Engineer: The target is an HTH arsR-type domain-containing protein from Nitrososphaerota: MIPEQKIAELSNIFNALGNETRLKILLIASQNDRPLHIKAYARLLKKRYSAVYRHISILHRAGLVTIYEVGRSRVVALRKGLDIGTLIRALASVGIITDE

The starting antibody Fv, numbered sequentially along each chain, is: VH: EVKLEESGGGLVQPGGSMKLSCVASGFTFSDYEMNWVRQSPEKGLEWVAEIMSKEDGGGTHYAESVKGRFTISRDDSKSSVYLQMNNLRPEDTGIYYCTRENDVLIDYWGQGTLVTVSA VL: DIVLTQSPASLAVSLGQRATISCRASESVELAGLVALNWFQQKPGQPPKLLIYSASTLASGVPARFSGSGSGTDFSLNIHPMEEDDIAMYFCQQLLSLSLTFGGGTKLEIK

Computed backbone of the complex, before any changes:
Amino acid sequence: MIPEQKIAELSNIFNALGNETRLKILLIASQNDRPLHIKAYARLLKKRYSAVYRHISILHRAGLVTIYEVGRSRVVALRKGLDIGTLIRALASVGIITDE
Amino acid sequence: EVKLEESGGGLVQPGGSMKLSCVASGFTFSDYEMNWVRQSPEKGLEWVAEIMSKEDGGGTHYAESVKGRFTISRDDSKSSVYLQMNNLRPEDTGIYYCTRENDVLIDYWGQGTLVTVSA
Amino acid sequence: DIVLTQSPASLAVSLGQRATISCRASESVELAGLVALNWFQQKPGQPPKLLIYSASTLASGVPARFSGSGSGTDFSLNIHPMEEDDIAMYFCQQLLSLSLTFGGGTKLEIK
């Protein structure tokens, strides 16, 4: 049984994950030890800064990334302890996606 | 057709000031980030400054070599970007290009305006 | 700043042969398989023109004889077959950092 409050939390997390651009942001964040400027995400993804900022804000509200201010810049890192590989393996283990 | 036309270059003495202008046409100017890039024989291509679109917050960033001396600005109603250059040095000599960023790629360059800083 | 080192500084290639230009970054410009490295062509008396973006994707209107490759810190621009229209300066550019940087350029000539 999933408590009613947990269902709302899961819904927010799955909504945040339910977008190709946001998944790519998480993959970029998972492959770098240092937080990257939001502009770097925009440049790698070839998307407008405002669109990437909005996606990062959605991920942040869902607790999936952390936003830091360093000087005049905002940098983004994956939430500590979040392992995207474990998430993908879990989906594969229940037969929703392939693990390759 | 995308056009970028720089103006305002010329000869100036060290310590002097100069304002460059760039007028854009052929696209929705307010949607685009704009840059200044300069070129000299000694240093090659050197990015100078950027100004993001209003939708992206209008933020400005500068190369370390010009920070505190140069100011980039834009006037969307005139489809124009400007570079105010103060306390000019001989090292600032070069051709200054106005550039457009399309989806974070510099895809169009103006013809450039020559800035010469010499006694 | 990410420093881009191009080699050679000057290259002479016979018509119809292959020209190869190298660009090395002082730190990786690639994350999650996405690459923030571009190539520009500058013909004499003209401003630079975007040639290749994301290391290997040709910009609109660029002939198929141009190609780009590489990953991480090491990248190459190839021209095959070499034509007279390809006489130009070639620059790589990284855009991963806020401070955009360019390589020092490679002058390409006909042998």
């Amino acid at each position: 049984m999933i408590p009613e409050q947990k269902i709302a939390e899961l819904s927010n997390i799955f909504n945040a994950l339910g977008n190709e651009t946001r998944l790519k942001i998480l993959l970029i964040a998972s492959q770098n030890d240092r937080p990257l400027h939001i502009k770097a995400y925009a440049r790698l993804l070839k998307k407008r800064y405002s669109a990437v900022y909005r996606h990062i804000s959605i991920l942040h509200r869902a607790g999936l990334v952390t936003i830091y201010e360093v000087g005049r810049s905002r940098v983004v890192a994956l939430r500590k302890g979040l392992d995207i590989g474990t998430l993908i393996r879990a989906l594969a283990s229940v037969g929703i996606i392939t693990d390759e | 057709e995308v056009k970028l036309e720089e103006s305002g270059g010329g000869l100036v003495q060290p310590g002097g000031s100069m304002k460059l202008s760039c007028v854009a046409s052929g696209f929705t100017f307010s949607d685009y980030e704009m840059n200044w890039v300069r070129q000299s024989p000694e240093k090659g291509l050197e990015w100078v400054a950027e100004i993001m679109s209003k939708e992206d917050g209008g933020g400005t960033h500068y190369a370390e070599s010009v920070k505190g001396r140069f100011t980039i600005s834009r006037d969307d109603s005139k489809s124009s970007v400007y570079l105010q250059m103060n306390n000019l040095r001989p090292e600032d000599t070069g051709i200054y290009y106005c550039t457009r960023e399309n989806d974070v790629l510099i895809d169009y360059w103006g013809q450039g305006t020559l800035v010469t800083v010499s006694a | 700043d990410i420093v881009l080192t191009q080699s050679p500084a000057s290259l002479a290639v016979s018509l119809g042969q292959r020209a190869t230009i190298s660009c090395r970054a002082s730190e990786s410009v690639e994350l999650a398989g996405l690459v923030a490295l571009n190539w520009f062509q500058q013909k004499p008396g003209q401003p630079p023109k975007l040639l290749i973006y994301s290391a290997s994707t040709l910009a609109s209107g660029v002939p198929a004889r141009f190609s780009g490759s590489g990953s991480g810190t090491d990248f190459s621009l190839n021209i095959h077959p070499m034509e007279e229209d390809d006489i130009a300066m070639y620059f790589c550019q990284q855009l991963l950092s806020l401070s955009l940087t360019f390589g020092g350029g490679t002058k390409l000539e006909i042998k």

Analyst: All structures and effects here come from computational prediction, and real binding may differ.

Engineer: Light A32 touches target L27 and I28 and makes a backbone hydrogen bond with Q31, while light L96 rests on target L44. Which way would A32->H with L96->F move predicted binding?

Analyst: Sharply downward, and no reliable pose emerges. Both rings may crowd the target's helices, though neither can be blamed alone.

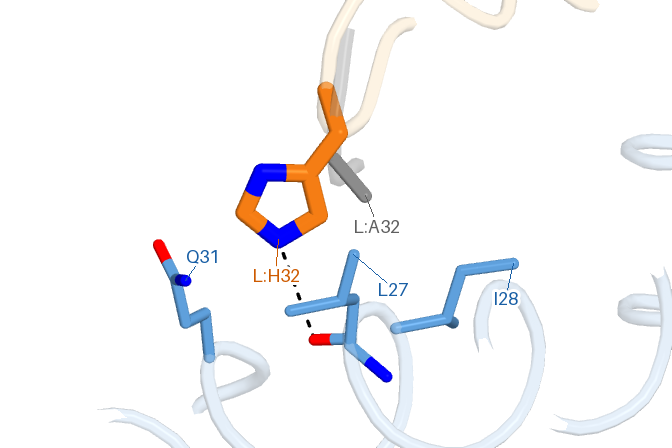
Light A32->H beside target L27, I28 and Q31, with old side chains gray, new ones orange and target residues blue. The close-ups each come from a single predicted structure, whose polar contacts are dashed; some don't hold up in repeat predictions, and the text doesn't count them.

Engineer: Light A36 grazes target L44, and light S54 hydrogen-bonds to target K46. Does the A36->G, S54->V variant hold on more tightly?

Analyst: Seemingly not; its predicted grip loosens. Glycine still grazes L44, and valine lies against K46 but has no hydroxyl to bond with it. That loss, or a floppier loop, may outweigh a new salt bridge from heavy E101 to target R43.

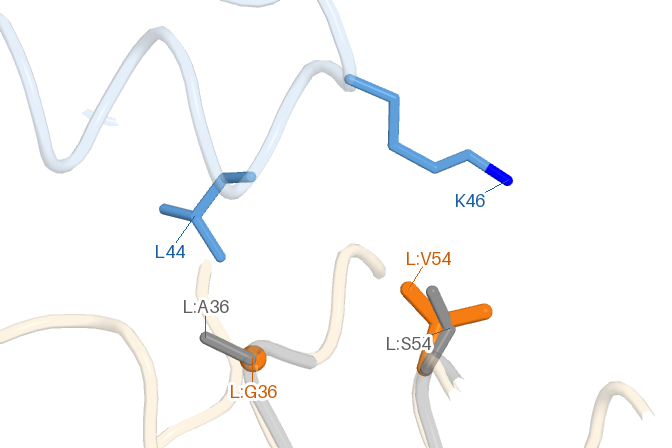
Light S54->V and A36->G with target L44 and K46.

Engineer: Heavy E55 forms a salt bridge with target R48, and light L31 contacts target I28, N32, L36 and L44. How does predicted affinity change with E55->I and L31->M?

Analyst: It rises, and this becomes the parent sequence. Isoleucine only brushes R48 and S50, while methionine keeps I28 and L44. Flexible methionine may fit that hydrophobic patch better, but the thinner contacts don't explain the gain.

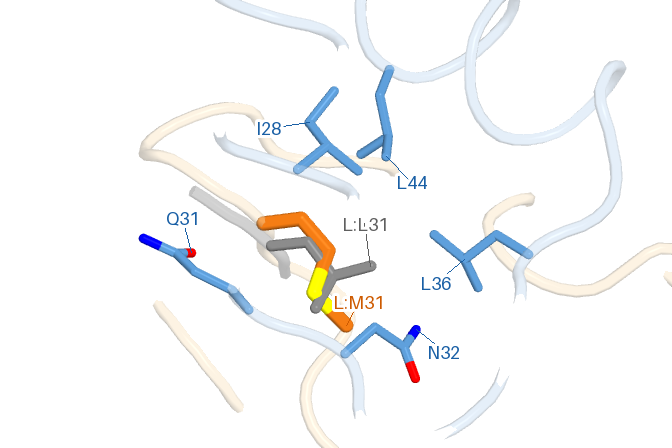
Light L31->M among target I28, Q31, N32, L36 and L44.

Engineer: Light A32 still sits by target L27, I28 and Q31, and light L98 touches target H37, with a backbone hydrogen bond. Do A32->K and L98->F disrupt association?

Analyst: Yes, predicted association suffers. Lysine keeps L27 and Q31 but loses I28. Phenylalanine reaches H37, K39 and S73 without the hydrogen bond. Positive charge may be a poor match for this partly hydrophobic site on a basic target.

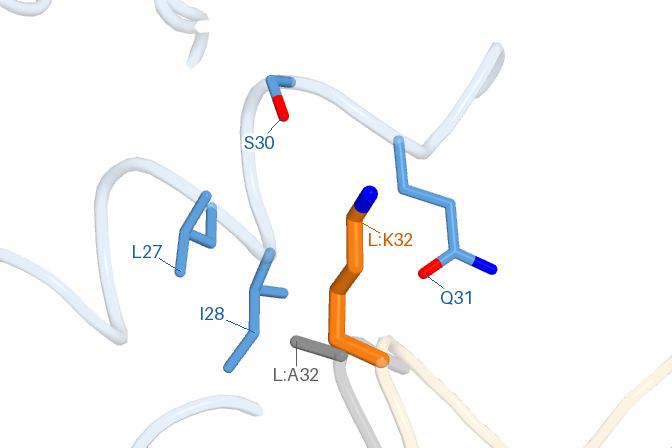
Light A32->K near target L27, I28, S30 and Q31.

Engineer: Heavy I55 brushes target R48 and S50, and light L34 lies against target I28, L44 and L45. Where would I55->L with L34->W take binding?

Analyst: Steeply downward in the prediction, with no dependable pose. Tryptophan may be too large for that hydrophobic patch, although its effect isn't separated from the leucine's.

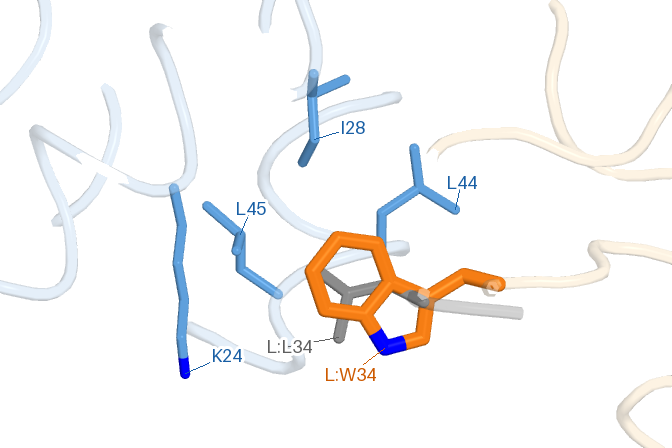
Light L34->W with target K24, I28, L44 and L45.

Engineer: Heavy E101 pairs with target R43, light Y53 touches target K46, and light L96 contacts target L44 and bonds to H37 through the backbone. Do E101->R, Y53->F and L96->P tighten the hold?

Analyst: Seemingly not; the predicted grip loosens drastically and the placement becomes uncertain. Arginine could repel R43, and proline could distort light CDR3.

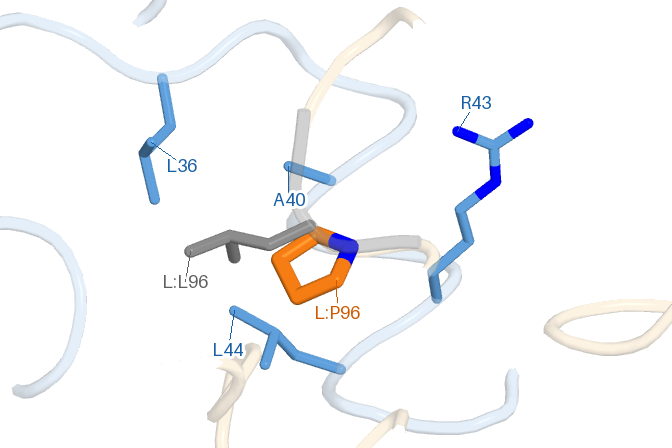
Light L96->P, laid onto the parent's pose, with target L36, A40, R43 and L44.

Engineer: Heavy D103 forms a salt bridge with target R48, and heavy V104 touches target K46. What happens to predicted affinity with D103->N and V104->H?

Analyst: It rises, and both substitutions carry forward. Asparagine merely grazes K46, and light E27 loses its salt bridge to target R34. Histidine, however, hydrogen-bonds to the backbone of target A42 and K47 and nestles against A42, R43 and K46. Its polar ring plausibly suits the exposed backbone where this helix ends.

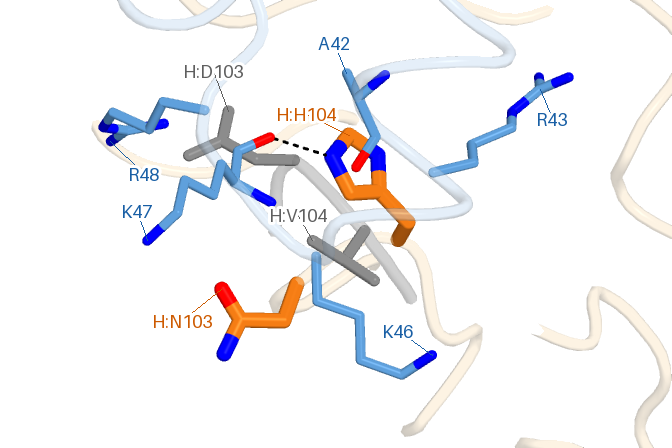
Heavy V104->H and D103->N with target A42, R43, K46, K47 and R48.

Engineer: Heavy S53 skims target R48, heavy L105 has no lasting contact, and light L95 leans on target R43. Do S53->A, L105->D and L95->I disrupt association?

Analyst: No, association is predicted to improve, and all three join the parent sequence. Alanine still skims R48, aspartate forms a salt bridge with target K46, and isoleucine stays on R43, adding a backbone hydrogen bond. These gains may outweigh light Y53 and S54 leaving K46 and light L100 easing off R43.

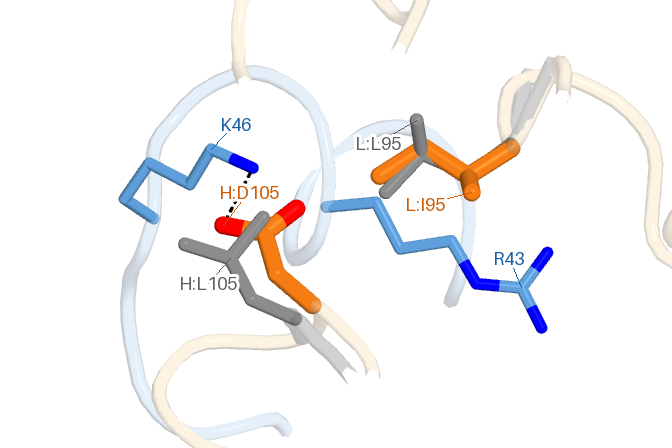
Light L95->I and heavy L105->D with target R43 and K46.

Engineer: Light I95 now holds target R43, and light L98 touches target H37 and K39. In what direction would I95->R with L98->R move predicted binding?

Analyst: Far downward. R98 keeps H37 and hydrogen-bonds to S73, but R95 puts positive charge beside R43. Repulsion probably contributes as the pose shifts and heavy D105 loses its bridge to K46.

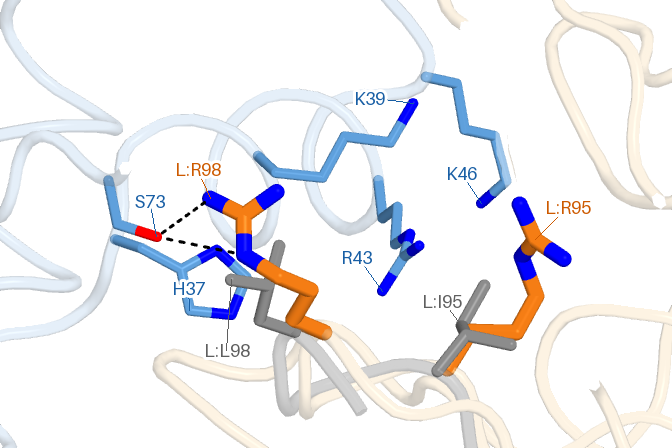
Light L98->R and I95->R with target H37, K39, R43, K46 and S73.

Engineer: Light A32 contacts target L27, I28 and Q31, light L98 contacts H37 and K39, and light L100 grazes R43. Does the A32->Y, L98->I, L100->A variant grip more tightly?

Analyst: Seemingly not; the modelled grip weakens. Tyrosine keeps alanine's contacts, I98 bonds to H37 through the backbone but leaves K39, and A100 falls out of contact. Heavy H104 also loses target A42, which may matter more than heavy E101 regaining R43.

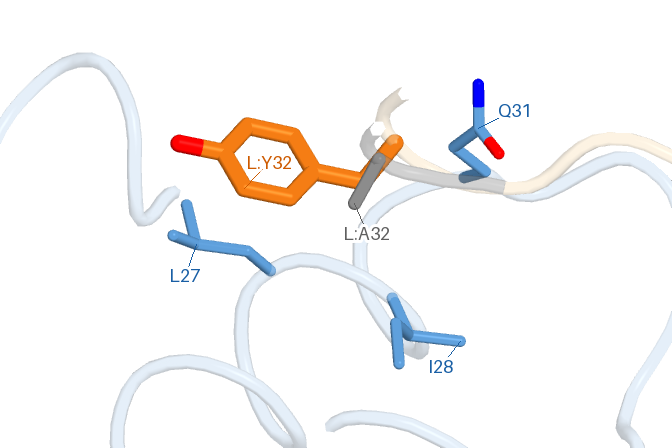
Light A32->Y beside target L27, I28 and Q31.

Engineer: Heavy I55 rests on target R48, heavy H104 bonds to the backbone of A42 and K47, and light L34 touches L44. Describe the change in predicted affinity from I55->L, H104->I and L34->M.

Analyst: It falls. Methionine reaches more of the target, touching K24, I28, L44 and L45, but L55 only skims R48 and S50, and I104 only skims R43 and K47. Losing histidine's hydrogen bonds is a likely cost.

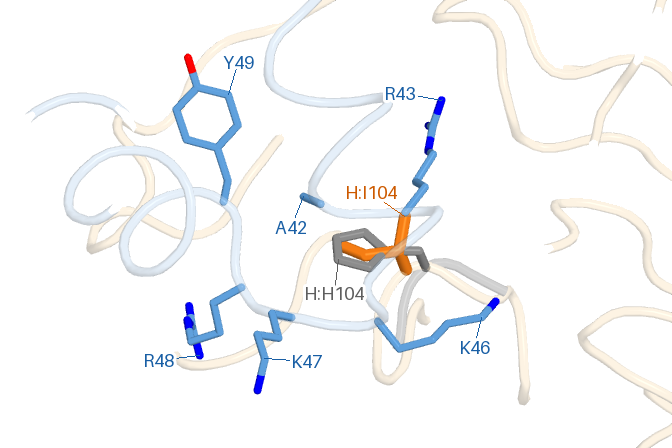
Heavy H104->I with target A42, R43, K46, K47, R48 and Y49.

Engineer: Heavy E50 bridges to target K39 and R43. Heavy D56 pairs with R48, touches Y49 and hydrogen-bonds to S50, while light L100 grazes R43. Do E50->D, D56->Y and L100->M disrupt association?

Analyst: Yes, severely, according to the prediction. The shorter aspartate reaches only K39, tyrosine lies on Y49 and S50 without the polar bonds, and methionine still grazes R43. The lost acidic anchors are the probable cause.

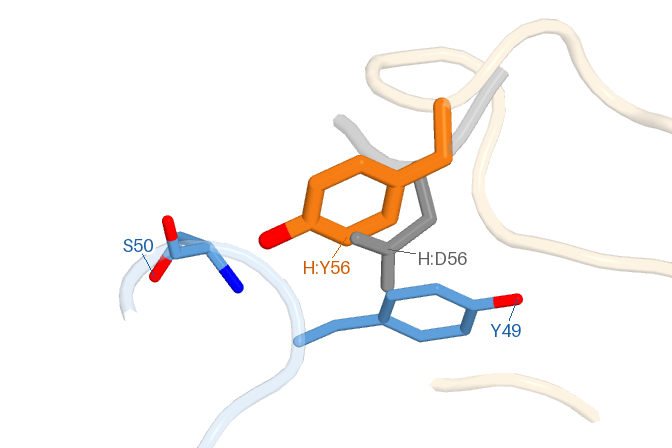
Heavy D56->Y with target Y49 and S50, the parent laid onto the variant's pose.

Engineer: Heavy M52 touches target K39 and Y49, light A32 sits by L27, I28 and Q31, and light L100 skims R43. Which way would M52->L, A32->L and L100->F move binding?

Analyst: Downward, as modelled. L52 keeps only Y49, and heavy E50 lies less closely against K39. L32 adds target K24, and F100 still skims R43. Looser contact around K39 may be responsible.

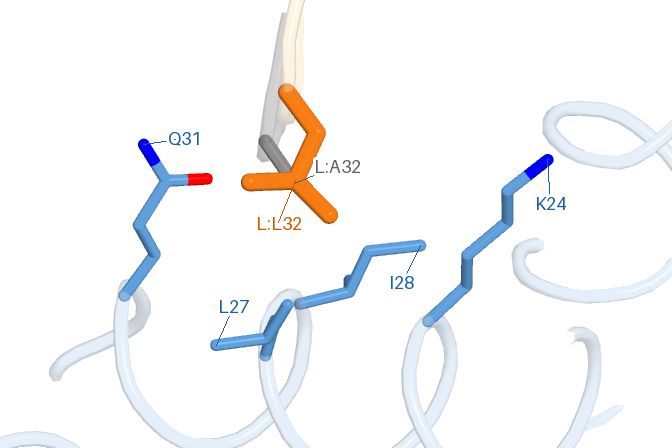
Light A32->L near target K24, L27, I28 and Q31.

Engineer: Heavy E50 pairs with target K39 and R43, light S97 has a backbone hydrogen bond with R43, and light L98 touches H37 and K39. Do E50->W, S97->E and L98->D give a tighter hold?

Analyst: Seemingly not; the predicted grip is much looser, in a different pose. Tryptophan lands on target K46, K47 and R48, E97 bonds to R48 and H55, and D98 to K47 and R48. Replacing the central acid with a bulky ring may dislodge the original arrangement.

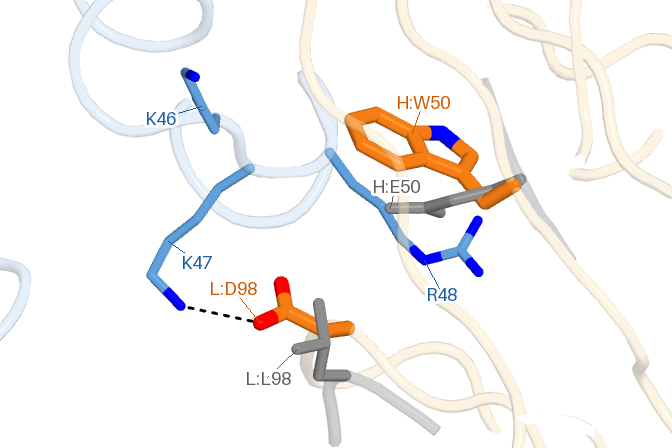
Heavy E50->W and light L98->D with target K46, K47 and R48, the parent laid onto the variant's pose.

Engineer: Light M31 contacts target I28, N32 and L44, and light I95 touches and hydrogen-bonds to R43. How does predicted affinity respond to M31->L and I95->E?

Analyst: It falls. Leucine adds target Q31, and glutamate stays against R43 and bridges to K46. But the backbone bond at 95 disappears, and heavy M52 leaves K39. Glutamate may be redundant, since heavy D105 already serves K46.

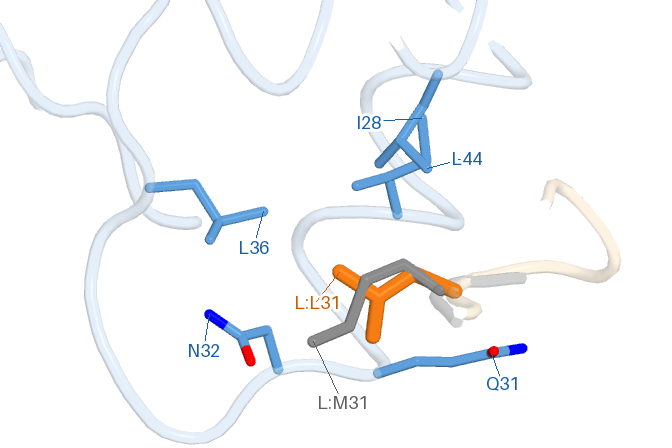
Light M31->L among target I28, Q31, N32, L36 and L44.

Engineer: Which design comes out best overall?

Analyst: The one carrying heavy S53->A, E55->I, D103->N, V104->H and L105->D, with light L31->M and L95->I. It has a confidently modelled interface and is predicted to bind far better than the start: VH: EVKLEESGGGLVQPGGSMKLSCVASGFTFSDYEMNWVRQSPEKGLEWVAEIMAKIDGGGTHYAESVKGRFTISRDDSKSSVYLQMNNLRPEDTGIYYCTRENNHDIDYWGQGTLVTVSA VL: DIVLTQSPASLAVSLGQRATISCRASESVEMAGLVALNWFQQKPGQPPKLLIYSASTLASGVPARFSGSGSGTDFSLNIHPMEEDDIAMYFCQQILSLSLTFGGGTKLEIK

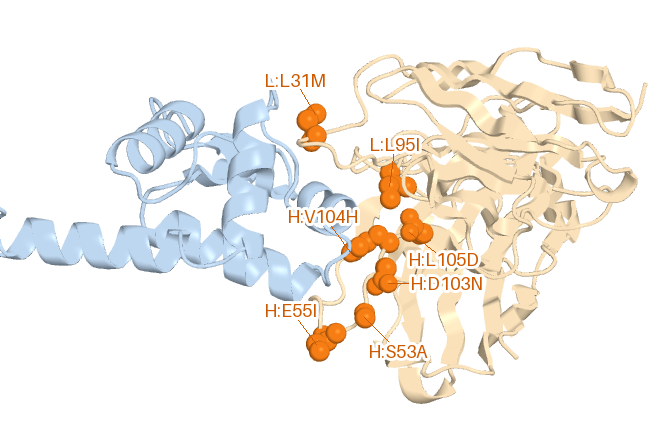
The whole final complex, target pale blue and binder pale orange, with side chains that differ from the start as orange spheres.

Engineer: What does this target want from a binder?

Analyst: The predictions favor heavy-chain acids facing its basic residues: E33 and E50 at K39, E50 also at R43, D56 at R48 and S50, and D105 at K46. They also favor heavy H104 for bonding to the target's backbone and heavy M52 against K39 and Y49.

On the light chain, they favor moderate hydrophobic side chains: M31, L34 and L96 around target L44, I95 on R43, and L98 on H37 and K39. A small A32 suits the site by L27 and I28, as every variant enlarging it fares worse.

They disfavor positive charge near R43, bulky rings at light 34 or 96, proline at 96, and replacing heavy E50 or D56. Since every variant combines substitutions, these individual preferences remain inferences.